Nanobody recognition of a winged helix-turn-helix domain

The starting design is a nanobody that sits on a largely helical surface of a winged helix-turn-helix domain-containing protein from Aminiphilus. Every structure and every effect described here comes from computation, and none from experiment.

Target sequence: MEVSQVLSVETIGEAAGVVWSHLSENGRTTLTALHKAIPLPDRLVDTAVGWLAREKKIAFETEGRTTYLFLL

Starting nanobody: QVQLVESGGGLVQAGDSLRLACAASGIDLSGYVIGWFRQAPGKEREYIARIFGLLGVTYYADSVKGRYTISRDNAKNTAYLQMNSLKPEDTANYYCAAKDIFTFGPGEGDFAYWGQGTQVTVSS

Structure prediction before any mutation:
């Protein structure tokens, strides 16, 4: 299992910058689309989303069964 | 004292390639986002590419996509910009810059450290 080799303050922090950059260029998206677009492990992308949420850089919006995220 | 030193600029013909280097001292580039910017005569400085030093993810401005490749060699503490199929409109002073991984955004105001620039001139 390689999760411990990927997860750190540094990898999560940098991945937050990558996710921020994606949202800045592409607008709102779904988590599924984010996983497909970003060349990082899904788990690292998810922690990066959590980092951005903690910093109040993103918001979430639900339409039907789909949840979107976007930069504030 | 952080220093970024660009090299590799010069005068070339349209269609040529050049490789720019950005050698860093005083910081470890693996903890930074490294960016390249350029400023053509009479124009504002333009973001062109960046690389996340630890994970190696890259981004490019539309103006250079497909022609430029950013990379880094963390063992040499150096970032590179490979420029292919150069055009006269690529003539500019090229700058490398660095920001810590926790600062978001590709704008020049987000970058803390800057090199002196290296001139690239592309003749028709």

Numbering is sequential along each chain, with no antibody scheme. In the binder's CDR2, Phe52 lies over target Glu14, Gly17 and Val18, while Leu54, Leu55 and Val57 cover neighbouring surface that includes target Thr11, Leu40 and Leu44. Binder Arg50 and Tyr59 hydrogen-bond to target Ser21 and the Val18 backbone, respectively. From CDR3, Ile101 meets target Glu10 and Glu14, Phe102 meets Gly13 and Trp51, and Phe104 and Pro106 rest against Trp20.

Each mutant is built on the reference, meaning the best design so far, and compared with it. All replacements are in the binder.

1. Changing phenylalanine 52 to tryptophan leaves predicted binding about the same. The larger CDR2 ring still covers target Glu14, Gly17 and Val18 and now reaches Ser21, but binder Arg50 and Tyr59 lose their hydrogen bonds. Gains and losses may cancel, and Phe52 stays.

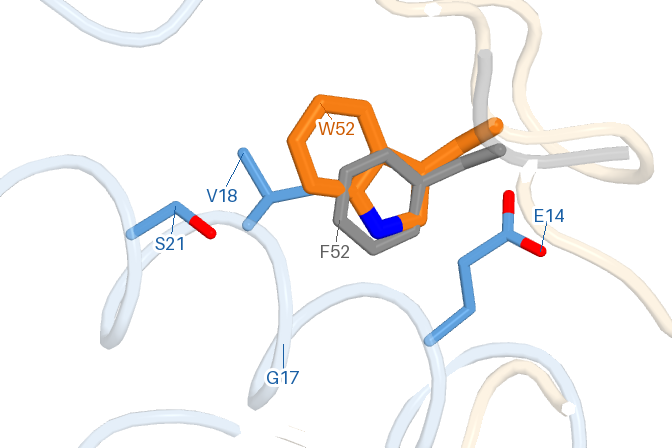
Phenylalanine 52 to tryptophan, with the old side chain in gray, the new one in orange and target Glu14, Gly17, Val18 and Ser21 in blue. The close-ups each come from a single predicted structure, whose polar contacts are dashed; only those that persist from model to model count as bonds in the text.

2. With glycine 105 to tyrosine, predicted binding is essentially unchanged. This CDR3 glycine only grazes target Trp20, whereas tyrosine lies against Trp20, Leu52 and Lys57 and hydrogen-bonds to Glu55. The contacts do not explain why this brings no benefit, and the reference keeps glycine.

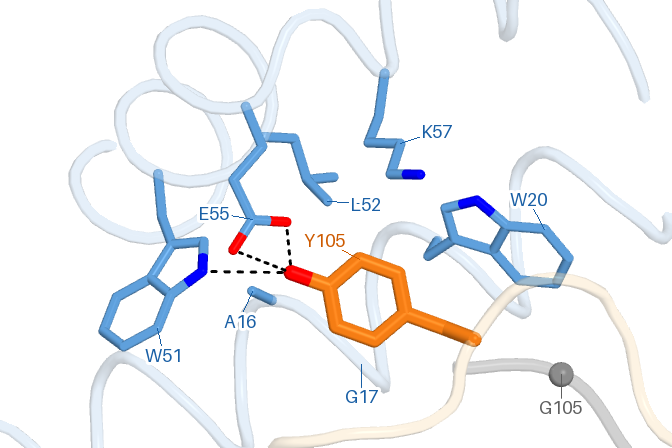
Glycine 105 to tyrosine, beside target Trp20, Leu52, Glu55 and Lys57.

3. The mutant carrying phenylalanine 104 to tyrosine is predicted to bind better. The CDR3 ring gives up target Ala16 but keeps Gly17, Trp20, Leu52 and Lys57, and it gains a hydrogen bond to Glu55. A hydroxyl probably suits this hydrophobic site because a carboxylate waits at its edge. Tyr104 enters the reference.

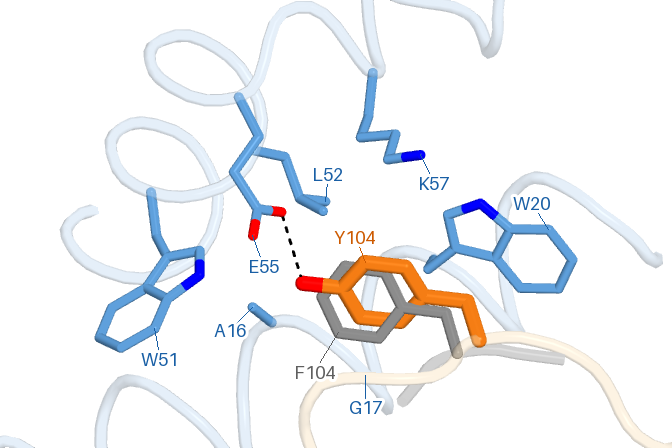
Phenylalanine 104 to tyrosine, among target Gly17, Trp20, Leu52, Glu55 and Lys57.

4. Phenylalanine 52 to leucine gives a design predicted to bind worse. Leucine retains target Glu14 but loses Gly17 and Val18. Glycine leaves a shallow patch on a helix, which a flat ring presumably covers better than a branched chain does. The replacement is dropped.

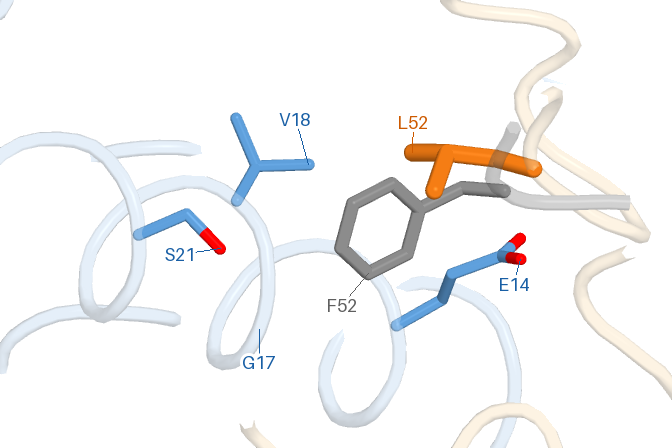
Phenylalanine 52 to leucine, near target Glu14, Gly17 and Val18.

5. After leucine 55 to phenylalanine, the nanobody is predicted to bind worse. The CDR2 leucine nestles among target Ser4, Thr11, Glu14, Ala15, Leu40 and Leu44. Phenylalanine keeps them all and adds Val3, but binder Leu54 loses Val3 and binder Val57 loses Leu40. The ring may be displacing its neighbours, and Leu55 remains.

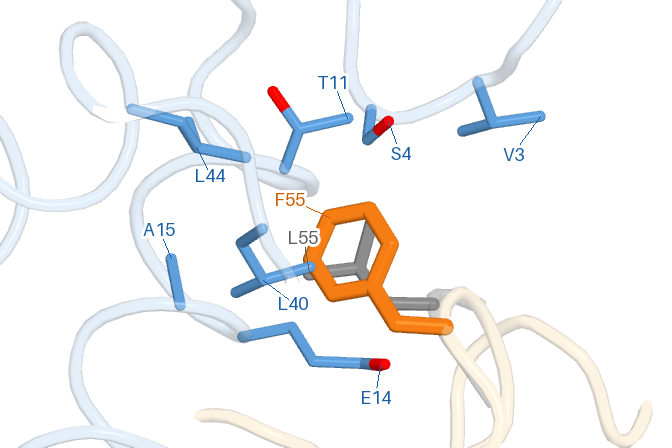
Leucine 55 to phenylalanine, among target Val3, Thr11, Ala15, Leu40 and Leu44.

6. Phenylalanine 52 to arginine is predicted to bind far worse. The mutant has no reliable modelled position on the target, so its contacts cannot be read. Despite the nearby target Glu14, a flexible, charged chain is probably a poor cover for Gly17 and Val18. The reference stands.

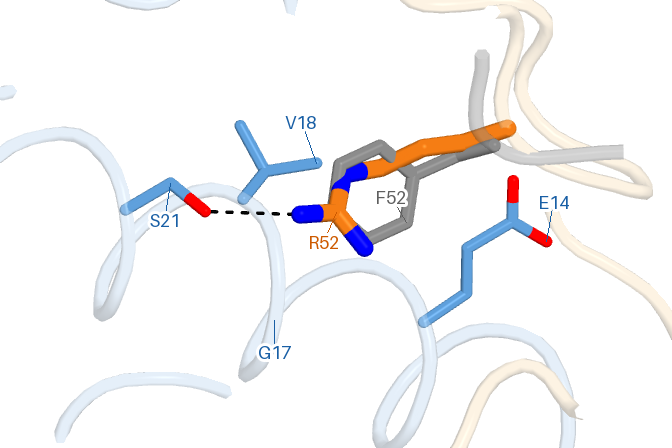
Phenylalanine 52 to arginine, with target Glu14, Gly17, Val18 and Ser21.

7. Changing tyrosine 59 to aspartate makes no appreciable difference to predicted binding. The CDR2 tyrosine touches target Ser21 and Glu25 and hydrogen-bonds to the Val18 backbone. Aspartate gives this up and puts a negative charge near Glu25. Such tolerance suggests that the position contributes little, though Tyr59 is retained.

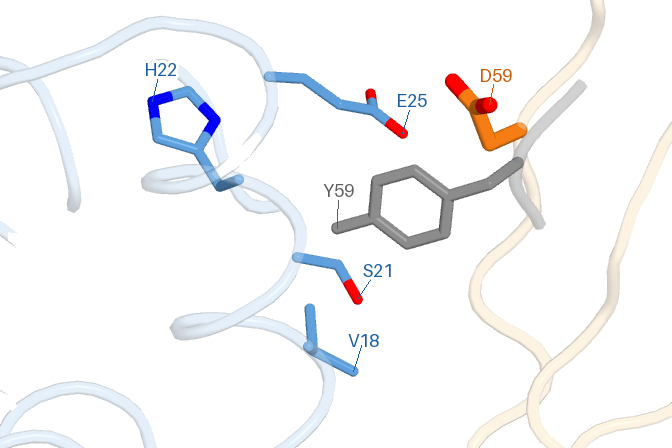
Tyrosine 59 to aspartate, near target Val18, Ser21 and Glu25.

8. With valine 57 to tyrosine, the design is predicted to bind far worse. The compact CDR2 valine fits against target Val18 and Leu40, while the mutant cannot be placed with confidence. Lack of room for a ring is a plausible cause, and valine stays.

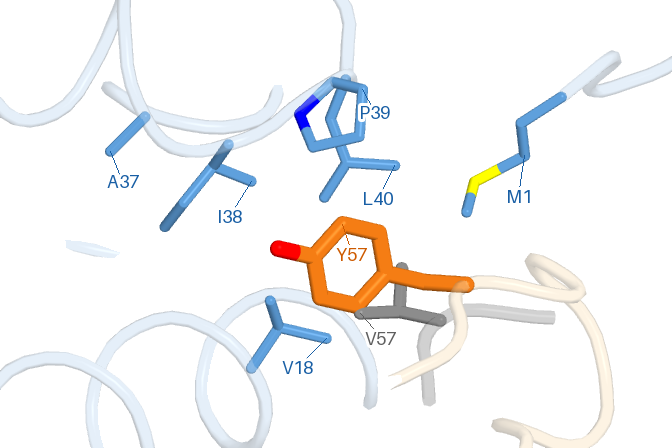
Valine 57 to tyrosine, near target Val18, Pro39 and Leu40.

9. Phenylalanine 52 to tyrosine yields a mutant predicted to bind better. The ring stays over target Glu14, Gly17 and Val18 and adds a hydrogen bond to Ser21. Binder Arg50 switches from Ser21 to a salt bridge with target Glu25, and binder Tyr59 loses its backbone hydrogen bond. Keeping the ring's fit while gaining a polar partner likely accounts for the improvement. Tyr52 is carried forward.

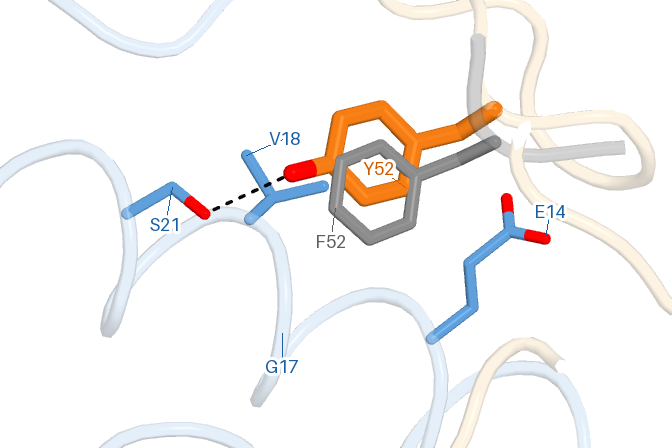
Phenylalanine 52 to tyrosine, with target Glu14, Gly17, Val18 and Ser21.

10. Valine 57 to tyrosine, now alongside binder Tyr52, is predicted to bind far worse. Valine touches target Val18, Pro39 and Leu40, but tyrosine misses Leu40. Binder Tyr52 also loses target Gly17, and binder Leu54 loses Thr11, as if the extra bulk unseats CDR2. The reference keeps Val57.

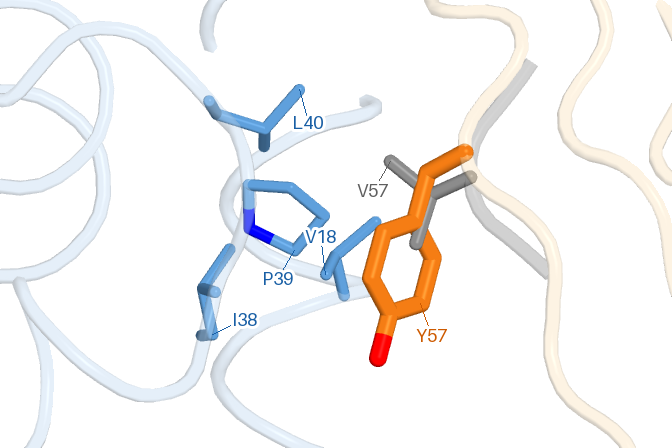
Valine 57 to tyrosine, beside target Val18, Ile38, Pro39 and Leu40.

11. The mutant with leucine 55 to tyrosine is predicted to bind far worse. Tyrosine keeps the backbone hydrogen bond to target Glu14 but loses packing against Ser4, Glu14 and Ala15, and new hydrogen bonds elsewhere do not compensate. Together with mutant 5, this suggests a pocket shaped for leucine and ill suited to rings. Leu55 stays.

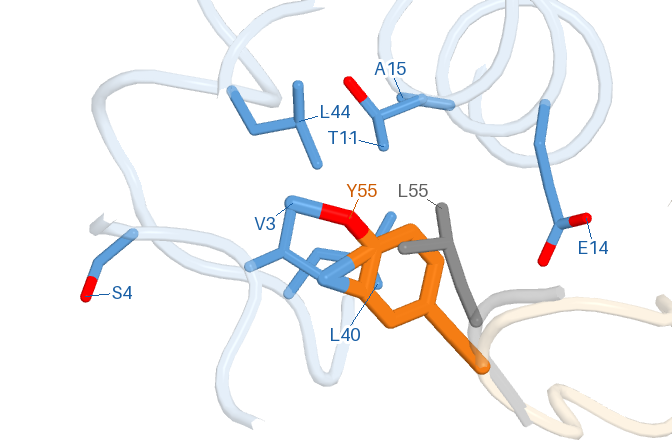
Leucine 55 to tyrosine, among target Ser4, Thr11, Glu14, Ala15, Leu40 and Leu44.

12. Changing tyrosine 52 to glycine leaves a design predicted to bind worse. The cover over target Gly17 and Val18 disappears, as does the hydrogen bond to Ser21, and only a faint contact with Glu14 survives. Binder Leu54 also loses target Val3 and Thr11, so the ring may help position the loop. It is retained.

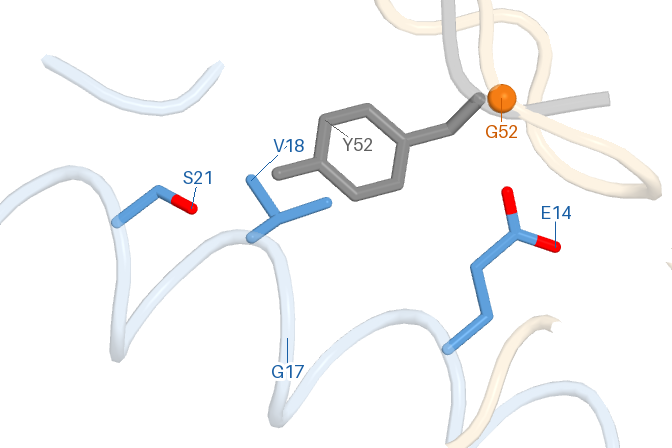
Tyrosine 52 to glycine, with target Glu14, Gly17, Val18 and Ser21.

13. On the present reference, glycine 105 to tyrosine is predicted to bind worse. Where glycine brushes target Trp20, tyrosine contacts and hydrogen-bonds to Lys57 alone. In mutant 2 it also reaches target Glu55, but binder Tyr104 now holds that partner, which may leave a second ring little to gain. Gly105 remains.

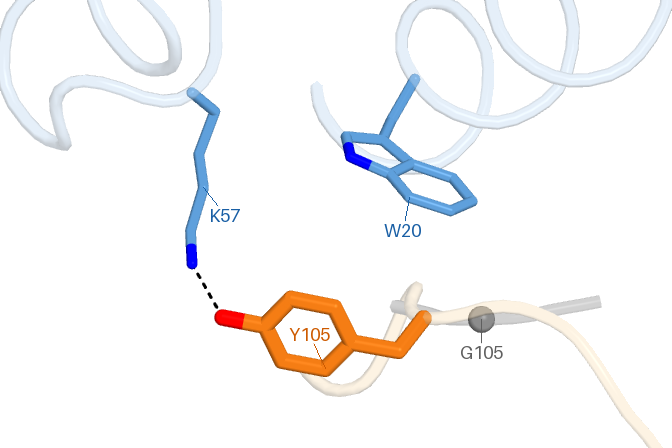
Glycine 105 to tyrosine, near target Trp20 and Lys57.

14. Together, leucine 29 to valine and proline 106 to serine give a mutant predicted to bind better. Position 29, in CDR1, has no consistent target contact before or after. In CDR3, proline rests on target Trp20, whereas serine only skims Ser21. These contacts do not explain the gain, and neither replacement can be credited alone. Both join the reference.

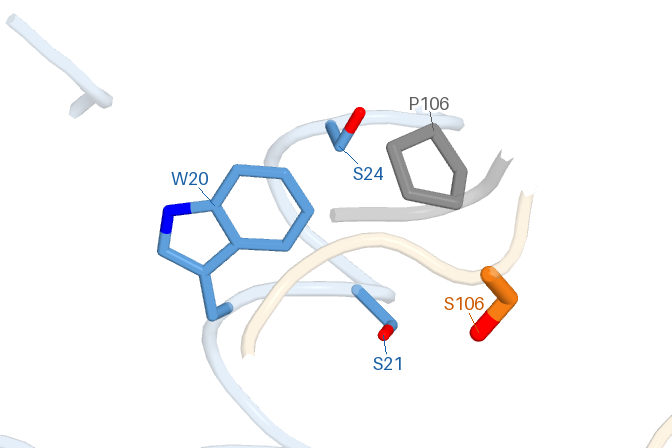
Proline 106 to serine, near target Trp20, Ser21 and Ser24.

15. Tyrosine 52 to methionine is predicted to bind far worse. Methionine still touches target Glu14 and Val18 but loses the hydrogen bond to Ser21, and binder Leu54 and Leu55 both lose target Val3. The site appears to prefer a ring, although the contacts do not explain why this drop exceeds the one with glycine. Tyr52 stays.

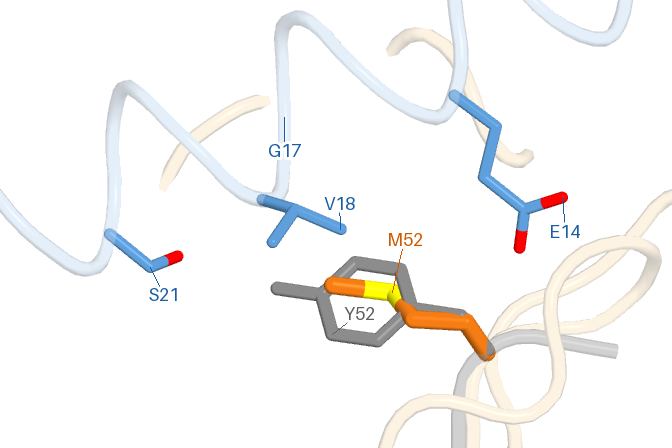
Tyrosine 52 to methionine, with target Glu14, Gly17, Val18 and Ser21.

16. With glycine 53 to lysine, the nanobody is predicted to bind far worse. The CDR2 glycine hardly meets target Glu14, while lysine forms a salt bridge to Glu10 and a backbone hydrogen bond to Glu14. However, binder Leu54 and Leu55 lose target Val3, and Leu55 also loses Ser4. The loop may need glycine's small size or backbone freedom, and the reference keeps it.

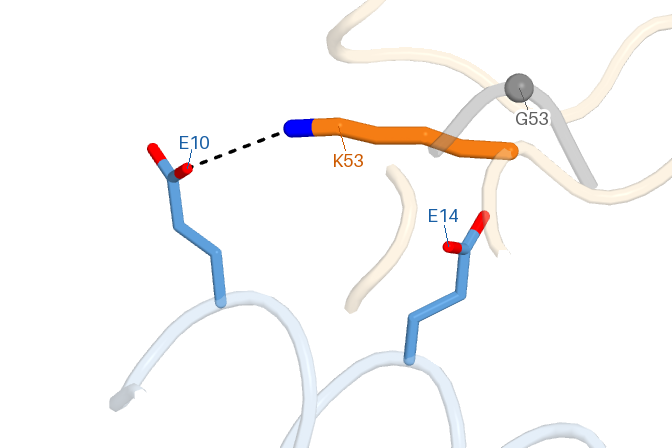
Glycine 53 to lysine, beside target Glu10 and Glu14.

17. Arginine 50 to serine produces a design predicted to bind worse. The CDR2 arginine forms a salt bridge with target Glu25, whereas serine, probably too short, makes no lasting contact. Binder Tyr104 also loses a hydrogen bond to target Trp51. Arg50 is kept.

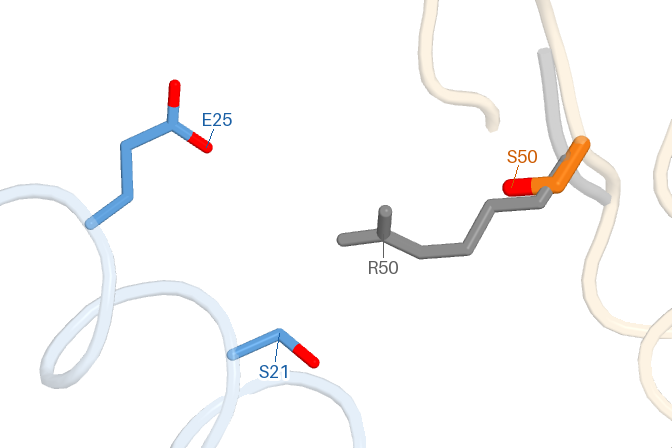
Arginine 50 to serine, near target Ser21 and Glu25.

18. The mutant with isoleucine 101 to tyrosine is predicted to bind better. This CDR3 position trades target Glu10 for Gly13 and keeps Glu14, while binder Phe102 leaves Gly13. Binder Arg50 gains a hydrogen bond to target Ser21, and the backbone of binder Gly53 gains one to Glu14. A flat ring over a helix glycine may again be the useful feature. Tyr101 is adopted.

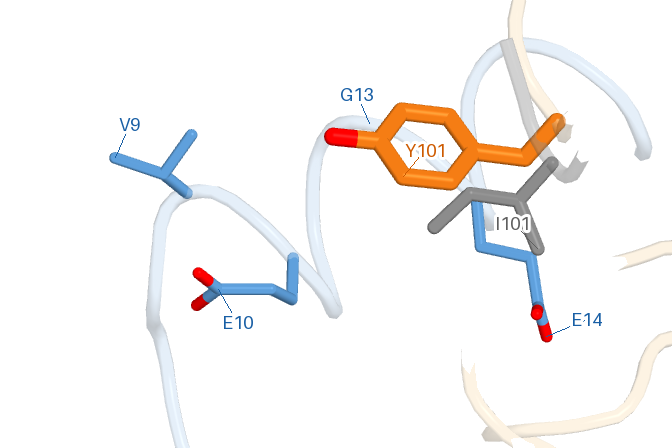
Isoleucine 101 to tyrosine, with target Glu10, Gly13 and Glu14.

Mutant 18 is the best design overall. It differs from the start by Val29, Tyr52, Tyr101, Tyr104 and Ser106, has a confidently modelled interface, and is predicted to bind far better.

Final nanobody: QVQLVESGGGLVQAGDSLRLACAASGIDVSGYVIGWFRQAPGKEREYIARIYGLLGVTYYADSVKGRYTISRDNAKNTAYLQMNSLKPEDTANYYCAAKDYFTYGSGEGDFAYWGQGTQVTVSS

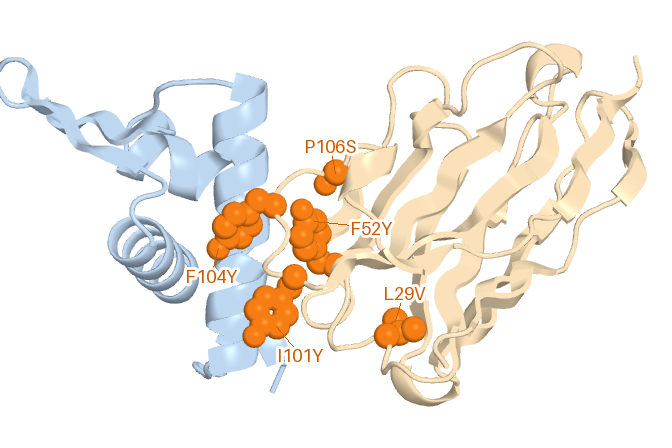
The final complex, with the target in pale blue, the binder in pale orange and the side chains that differ from the start as orange spheres.

For this target, the predictions favor tyrosines at binder positions 52, 101 and 104. Tyr52 covers target Gly17 and Val18 and hydrogen-bonds to Ser21, Tyr101 lies over Gly13 and Glu14, and Tyr104 sits against Trp20 and Leu52 while hydrogen-bonding to Trp51 and Glu55.

Toward target Leu40 and Leu44, they favor aliphatic side chains, namely binder Leu55 and Val57. Binder Leu54 packs alongside, and the backbone of positions 53 to 55 holds target Glu14. Glycine suits binder position 53, and arginine at 50 offers a long polar reach to target Ser21 or Glu25. Binder position 59 appears tolerant, and Val29 and Ser106 are supported only as a pair.

The predictions argue against non-aromatic residues at binder position 52, rings at 55 or 57, lysine at 53, serine at 50, and a second tyrosine at 105 beside Tyr104. An added salt bridge or hydrogen bond is no assurance of better predicted binding, especially when CDR2 loses packing in exchange.